# Minibinder design against a Saccharopolyspora erythraea anti-sigma factor antagonist

The site on this anti-sigma factor antagonist from Saccharopolyspora erythraea poses a mixed chemical problem. It is mostly helical, with aromatic and aliphatic side chains lying among acidic and basic ones, so a binder has to cover greasy surface while accommodating the neighboring charges. All structures and outcomes described here are computed predictions about the interface, not measurements.

Target sequence: MLANTPGTPQSETTRAPTGGVSGPTAGLPLRLRLDFTDPELAVLSASGELDALTTPALADLLWPRLMSKLSAIVVDLSGLRFLGVAGLELLVAANRYAQHRGIAFGVVNNTRTVDRALAAGGLDRTLVCYDSASEARAAVLTDGSGTSEAFVPQSRRAPVD

Starting binder, 65 residues: SADEEAKIFARLFIKMFAAERHGNYAKMRKLAEEAIKKYSSLDEATKEELKDFLEFFESELKKLQ

The two are predicted to dock like this:
Amino acid sequence: MLANTPGTPQSETTRAPTGGVSGPTAGLPLRLRLDFTDPELAVLSASGELDALTTPALADLLWPRLMSKLSAIVVDLSGLRFLGVAGLELLVAANRYAQHRGIAFGVVNNTRTVDRALAAGGLDRTLVCYDSASEARAAVLTDGSGTSEAFVPQSRRAPVD
Amino acid sequence: SADEEAKIFARLFIKMFAAERHGNYAKMRKLAEEAIKKYSSLDEATKEELKDFLEFFESELKKLQ
């Protein structure tokens, strides 16, 4: 869909996932959702464009989780139509800090746009990537508490146990 | 507050790793030293809440030796 003539949208977080995007405001630059269904895991979903203007909003949600006692954090990038250098820099910093804290950190990367951006930034081999939020949840919850045991490789886990 | 200070340290982390991506290790070191200096100026309650940031900056600075 084309975001053709909206005014400059505010860089505010949209937290109303009402099952559909409001019609005329569908061009919001970034929408964020934070999911705590699993108490040891935060899933942070980003849709829209992650660039120098919008990255601070994601950072403000992400860092309190990096400072918490969570076992895992997953950033779902599948809704992004653009991932710029500022977003890549945030993901590098978050990943390095999560490693320091022993928090399992990974991303959902299942679009060509995100895959190309991660590869261009040199992150496709340093971030743990999942094909879907369901796969990510299964991987981190199956490991239980102590989720920093071994790297989850970029390639998916074997589909059968 | 500790929340506001954490945002400042998070911005310093991001700048550090941006410098690393460009191979600018002198800037990366300078930013880590700036962060450690800023940490040392915090009150004791804020220091305790944010001590993992100090440990992280020190760990990253040591790697640049």

The binder meets the site with helices 1 and 3. Its nonpolar side chains face target W63, M67, A93 and Y97, among others, while its acidic ones pair with target R96 and R101. Mutations are always in the binder. Each mutant is built on and compared with the template, meaning the best design up to that point.

Mutant 1. A6I changes a helix 1 alanine that rests against target M67. The predicted affinity conferred by A6I exceeds that of the template. The isoleucine has the same partner, and its larger nonpolar side chain probably covers more of the methionine. A6I is carried forward.

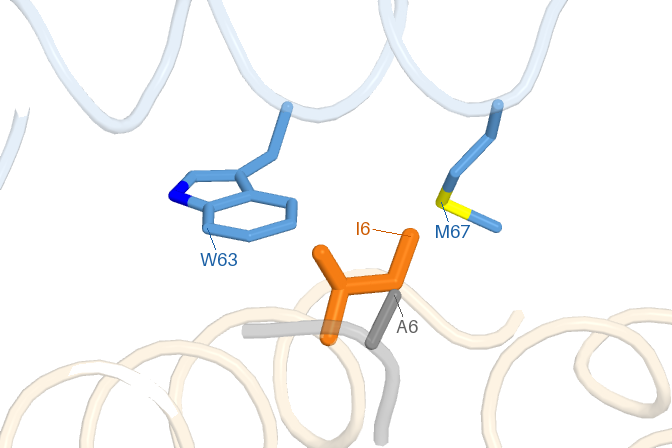
A6I beside target W63 and M67, with the old side chain in gray, the new one in orange and target residues in blue. These views use one predicted model apiece and draw its polar contacts as dashes; only those that persist from model to model count as bonds in the text.

Mutant 2. E20Q removes the charge from a helix 1 glutamate that forms a salt bridge with target R96. Scored E20Q. Predicted verdict: loss. Glutamine still hydrogen-bonds to R96, and binder L50 gains contact with target M67. The neutral amide is presumably a weaker partner for arginine in this setting, and the template keeps E20.

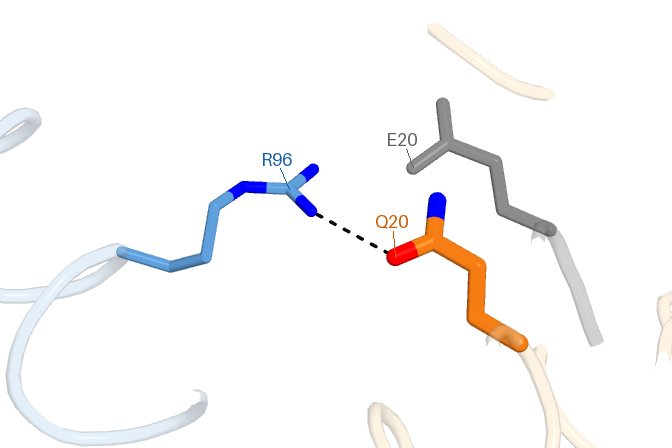
E20Q with target R96.

Mutant 3. I6L+F53Y alters the isoleucine on target M67 and a helix 3 phenylalanine lying among target W63, M67 and Y97. Against the template, the pair likely loses on binding by a wide margin. L6 spreads to target W63 and P64, and Y53 keeps the old partners. A hydroxyl may be costly to bury in this nonpolar spot, but either mutation could be responsible. Both are dropped.

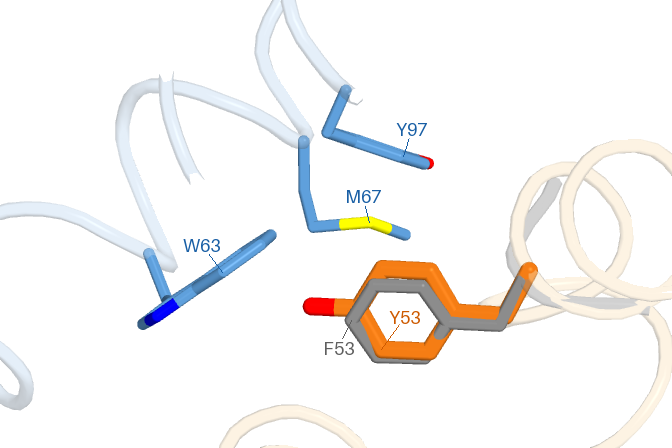
F53Y among target W63, M67 and Y97.

Mutant 4. E20M puts a nonpolar side chain in place of the glutamate paired with target R96. The affinity predicted with E20M trails that of the template by far. Methionine finds no lasting partner, binder F13 loses target Y97, and binder R21 loses its hydrogen bond to the backbone of target G121. Since glutamine cost less, position 20 seems to need a polar group for the arginine. E20 stays.

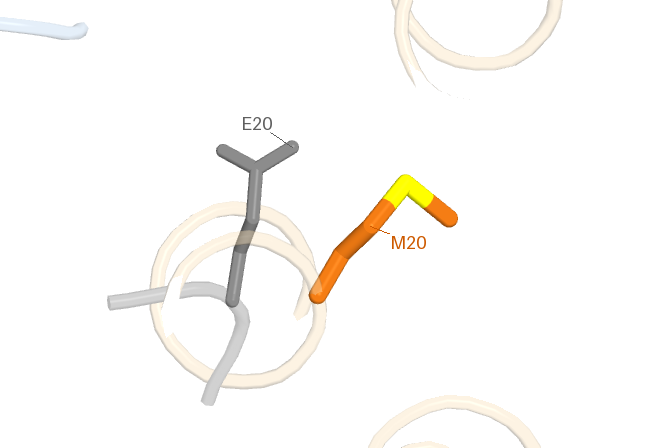
E20M, with the old binder overlaid on the new pose and no target residue near enough to draw.

Mutant 5. F17V+F56Y changes two phenylalanines: F17 in helix 1 covers target V92, A93 and R96, and F56 in helix 3 lies along target R96, Y97 and H100. Scored the pair. Predicted verdict: gain. V17 retains A93 and R96, and Y56 retains its partners. Binder I14 now reaches target W63 and A93, and L50 reaches target M67, although the salt bridges from binder K7 and E60 are lost. The smaller valine may let helix 1 settle closer, or tyrosine may suit its partly polar neighbors. Both mutations enter the template, with the credit unresolved.

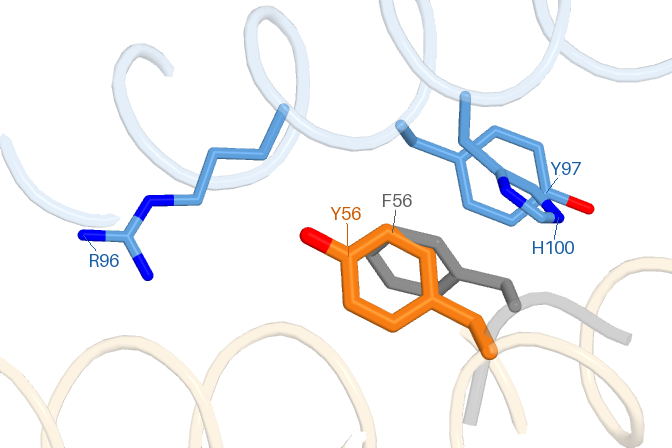
F56Y alongside target R96, Y97 and H100.

Mutant 6. I6W+K7R+F53V changes the isoleucine on target M67, a helix 1 lysine against target D60, and the phenylalanine among target W63, M67 and Y97. This combination likely loses to the template on predicted binding. W6 extends over target D60, W63, P64 and M67, and R7 forms a salt bridge with D60. V53 keeps M67 and has a backbone hydrogen bond with Y97, but gives up the packing with both rings. That loss, along with binder I14 leaving target W63 and A93, may outweigh the additions. None is kept.

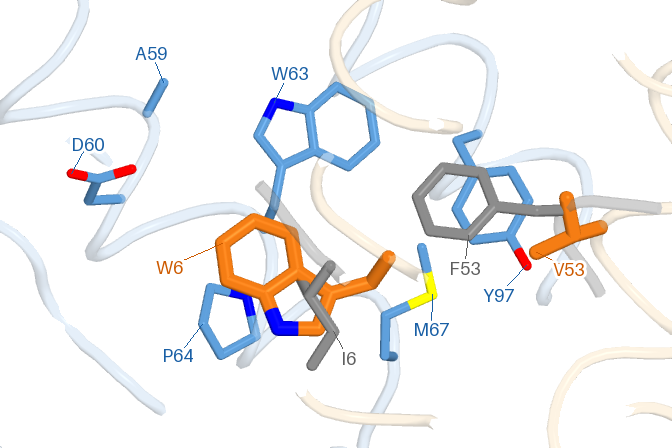
I6W and F53V with target D60, W63, P64, M67 and Y97.

Mutant 7. S59Q lengthens a helix 3 serine that has no consistent contact with the target. The modelled affinity with S59Q roughly equals that of the template. Glutamine only grazes target H100, which suggests that this position is too peripheral to add much. The template is unchanged.

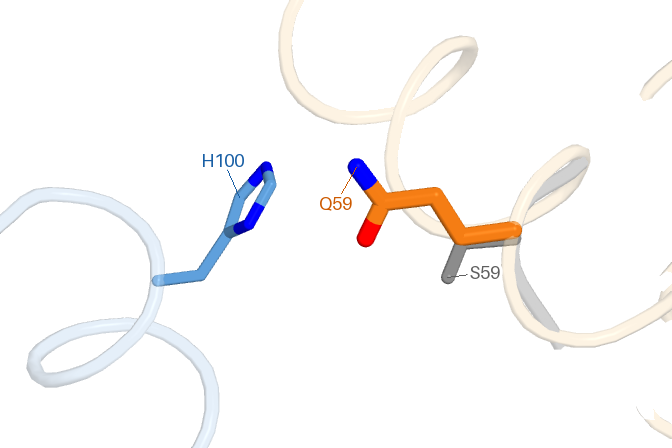
S59Q near target H100.

Mutant 8. A18I enlarges a helix 1 alanine next to target E89. Scored A18I. Predicted verdict: neutral. Isoleucine lies against the same glutamate. Elsewhere the binder gains a salt bridge to target D60 and contacts with target R96, while I14 loses target L90 and L50 loses target M67. These shifts may cancel, and the template keeps alanine.

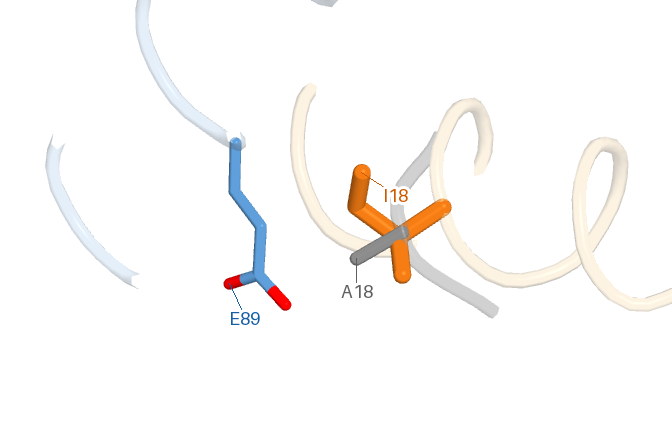
A18I next to target E89.

Mutant 9. K7V+F53Y replaces the lysine against target D60 and the phenylalanine among target W63, M67 and Y97. Against the template, the pair likely loses heavily on binding. V7 hardly reaches D60, while Y53 hydrogen-bonds to W63 and stays against M67 and Y97. F53Y is shared with mutant 3, which strengthens the suspicion that a hydroxyl fits poorly here, though neither mutant isolates it. Both mutations are discarded.

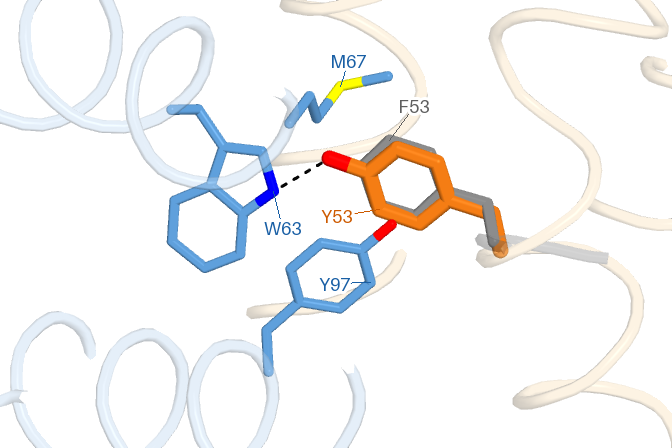
F53Y with target W63, M67 and Y97, the old binder overlaid on the new pose.

Mutant 10. R21P replaces a helix 1 arginine that touches target V92 and hydrogen-bonds to the backbone of target G121, in a loop. The predicted affinity conferred by R21P about equals that of the template. Proline makes neither contact, while binder K7 regains its salt bridge to target D60. The arginine's contacts appear dispensable, perhaps because an exposed hydrogen bond competes with water. R21 remains.

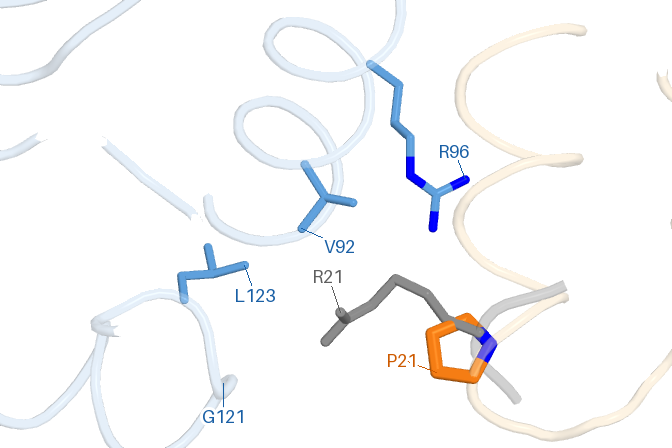
R21P with target V92, R96, G121 and L123.

Mutant 11. I14V trims a helix 1 isoleucine set against target W63, L90 and A93. Scored I14V. Computed verdict: neutral. Valine holds these partners and adds target E89, and the bridge from binder K7 to target D60 appears again. The extra carbon of isoleucine seems unnecessary, but the template stays as it is.

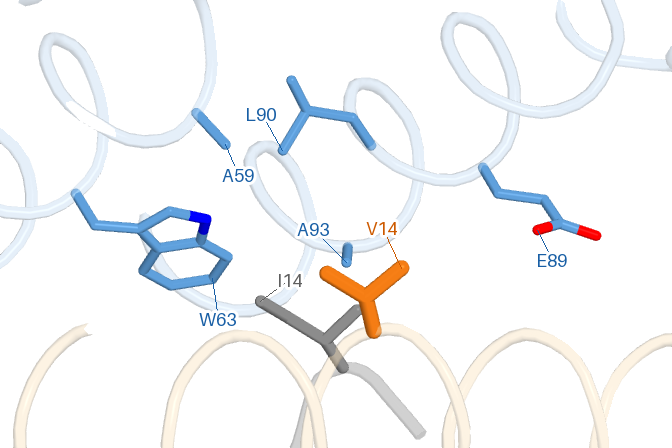
I14V among target W63, E89, L90 and A93.

Mutant 12. E20Q+F53M+E55Q changes the glutamate paired with target R96, the phenylalanine among target W63, M67 and Y97, and a helix 3 glutamate that brushes target H100. Against the template, the set likely ties on binding. Q20 hydrogen-bonds to R96, and Q55 stays marginal. M53 preserves the ring's partners and adds a backbone hydrogen bond with Y97, so a flexible nonpolar chain seems able to fill this space. E20Q alone was unfavorable in mutant 2, so its companions or the newer template may offset its cost. The set is not adopted.

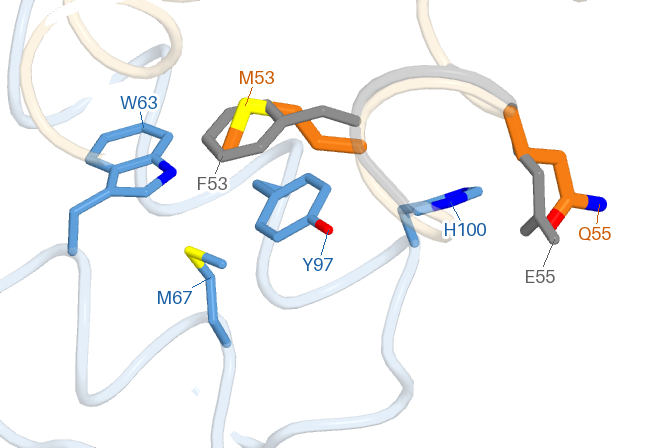
F53M and E55Q with target W63, M67, Y97 and H100.

Mutant 13. K7Q+A18R+R21V alters helix 1 where it meets target D60, target E89, and target V92 and G121, respectively. The expected affinity of this mutant trails that of the template. Q7 stays against D60, R18 forms a salt bridge with E89, and V21 is out of contact. Binder I14 also loses target L90. The new ion pair evidently does not rescue the combination, and the contacts do not single out a cause. All are dropped.

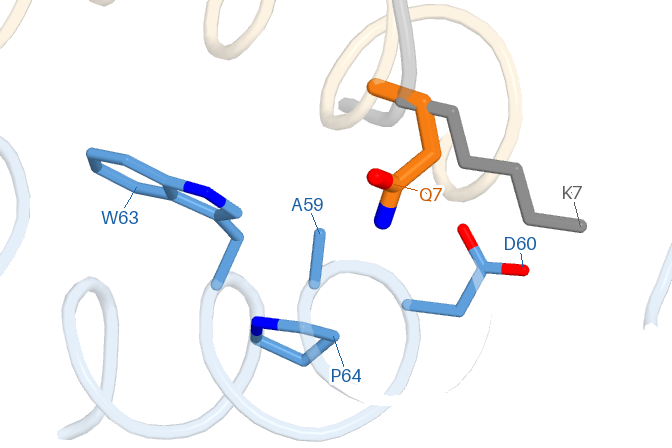
K7Q near target D60, W63 and P64.

Mutant 14. F13Y+L50V+F53W changes a helix 1 phenylalanine against target W63, A93 and Y97, a helix 3 leucine on target M67, and the phenylalanine among target W63, M67 and Y97. Scored the set. Predicted verdict: large loss. Y13 keeps its partners, but V50 scarcely reaches M67, and W53 touches and hydrogen-bonds to Y97 while leaving W63 and M67. Helix 3 thus uncovers much of the nonpolar patch, a plausible cause, though the new hydroxyl at 13 may contribute. The template stands.

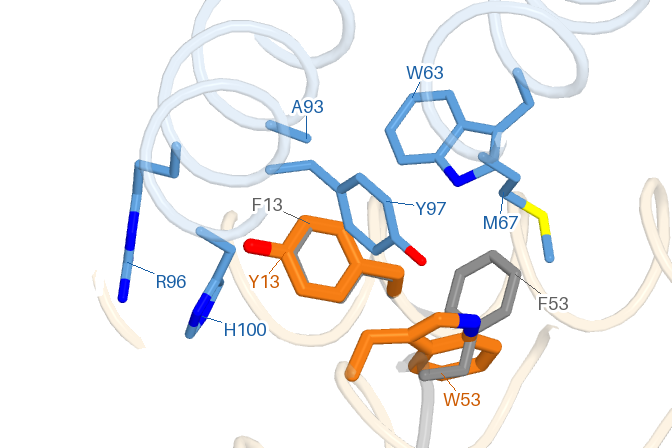
F13Y and F53W with target W63, M67, A93, R96, Y97 and H100.

Mutant 15. I6L+A10F changes the isoleucine on target M67 and a helix 1 alanine facing target W63. Against the template, the pair likely loses a great deal on binding. F10 touches both W63 and M67, while L6 comes away from the target. The large ring may crowd a close approach to the tryptophan. However, I6L also appears in mutant 3, so leucine could share the blame. Neither is kept.

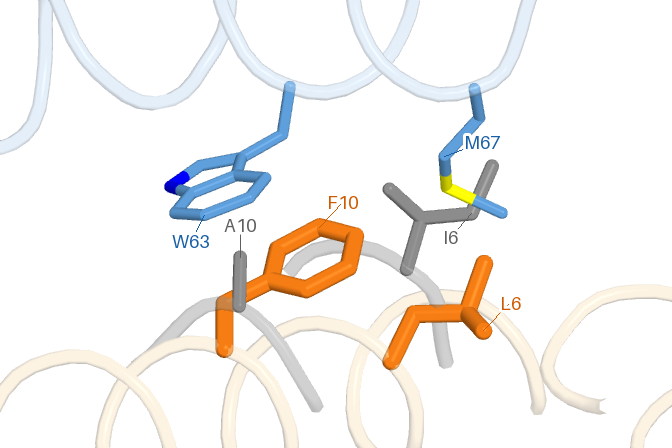
A10F and I6L with target W63 and M67.

Mutant 16. V17A shrinks the valine that contacts target A93 and R96. The predicted affinity with V17A is about level with that of the template. Alanine touches target V92 and A93, and binder E60 recovers its salt bridge to target R96, while binder F13 and I14 lose some packing. Position 17 apparently needs little bulk. The template retains valine.

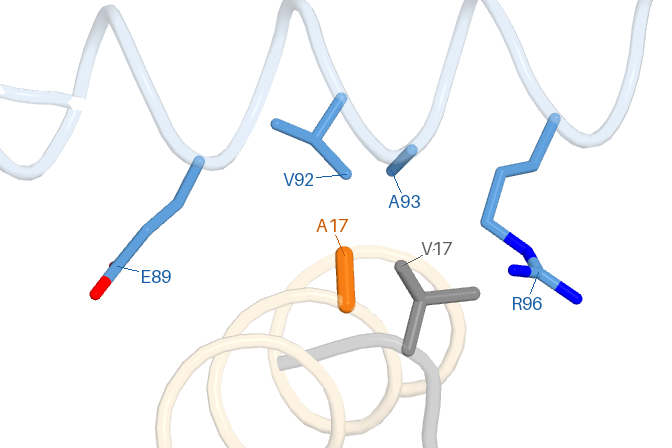
V17A with target E89, V92, A93 and R96.

Mutant 17. A10G+F13Y+L50M changes the alanine facing target W63, the phenylalanine against target W63, A93 and Y97, and the leucine on target M67. Scored the set. Computed verdict: large loss. G10 makes only faint contact with W63, Y13 loses Y97, and M50 stays on M67. Several other contacts, including binder V17 with target R96, disappear. Glycine removes a methyl group and tends to destabilize helices, and F13Y recurs from mutant 14, so either is a plausible cause. None is carried forward.

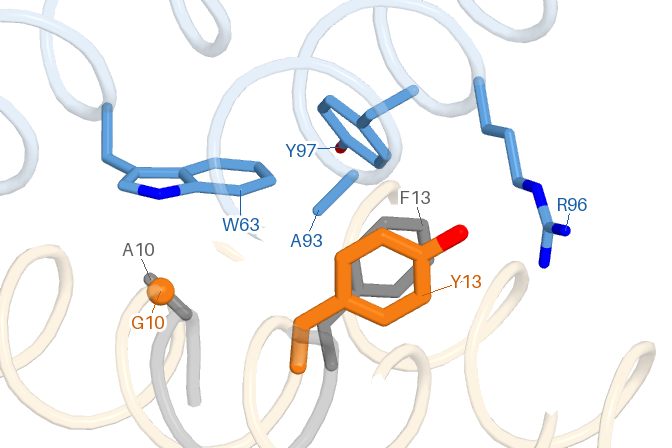
F13Y and A10G with target W63, A93, R96 and Y97.

Mutant 18. D52E+F53M changes a helix 3 aspartate, which forms a salt bridge with target R101 and a backbone hydrogen bond with target H100, and the phenylalanine among target W63, M67 and Y97. Against the template, the pair likely ties on binding. E52 keeps only the salt bridge, and M53 repeats its contacts from mutant 12. Preserving the charge and the nonpolar filling seems to suffice. The template does not change.

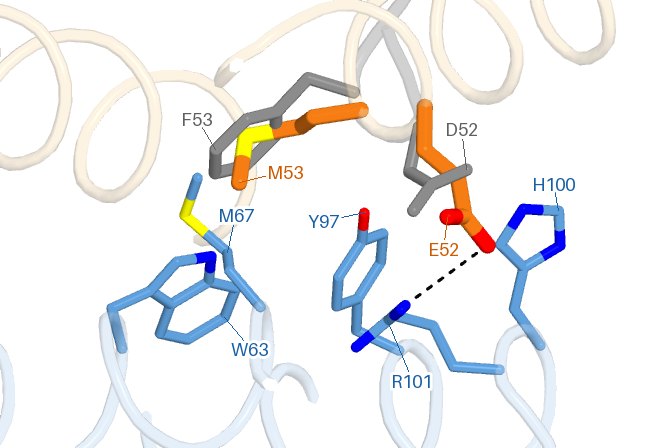
F53M and D52E with target W63, M67, Y97, H100 and R101.

Mutant 19. I14T+A18I+L50F changes the isoleucine against target W63, L90 and A93, the alanine next to target E89, and the leucine on target M67. The predicted affinity conferred by the set exceeds that of the template. T14 keeps only A93, I18 lies against E89, and F50 covers M67. Binder F13 gains target R96, V17 trades target A93 for V92, and K7 leaves target D60. Because A18I alone was neutral and T14 touches less, an aromatic ring against the methionine is an attractive explanation, but no mutant isolates it. All three are carried forward.

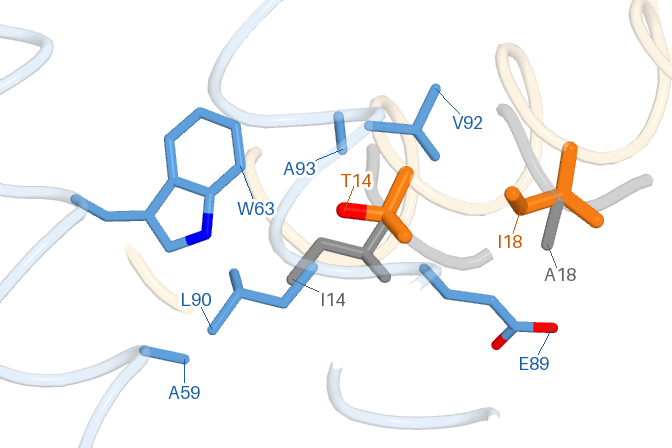
I14T and A18I with target W63, E89, L90, V92 and A93.

The best design overall is mutant 19, which carries A6I+I14T+F17V+A18I+L50F+F56Y relative to the start. It is predicted to bind far better than the starting binder, and its interface is modelled with confidence.

Final sequence: SADEEIKIFARLFTKMVIAERHGNYAKMRKLAEEAIKKYSSLDEATKEEFKDFLEYFESELKKLQ

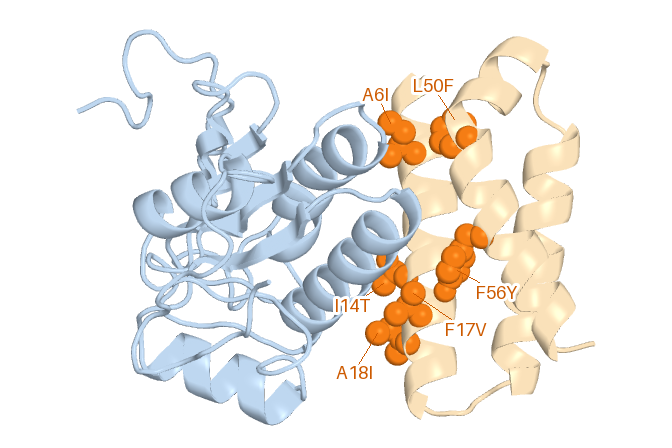
The final complex, with the target in pale blue, the binder in pale orange and side chains that differ from the start as orange spheres.

For this target, the predictions favor close nonpolar coverage of W63, M67 and Y97. On the binder, that means isoleucine at 6, alanine at 10 and phenylalanine at 13, 50 and 53, with methionine apparently tolerated at 53. Of these, only the benefit of I6 is shown in isolation. Near target V92 and A93, modest side chains at binder 14 and 17 are enough, while binder Y56 lies against target H100.

The predictions also favor glutamate at binder 20 for target R96, and are compatible with either acid at 52 for target R101. Binder positions 18, 21 and 59 tolerate the single mutations tried. The clearest thing to avoid is a nonpolar side chain at 20. Leucine at 6, glycine or phenylalanine at 10, tyrosine at 13, and tyrosine, tryptophan or valine at 53 occur only in mutants with weaker predicted binding, though always alongside other mutations.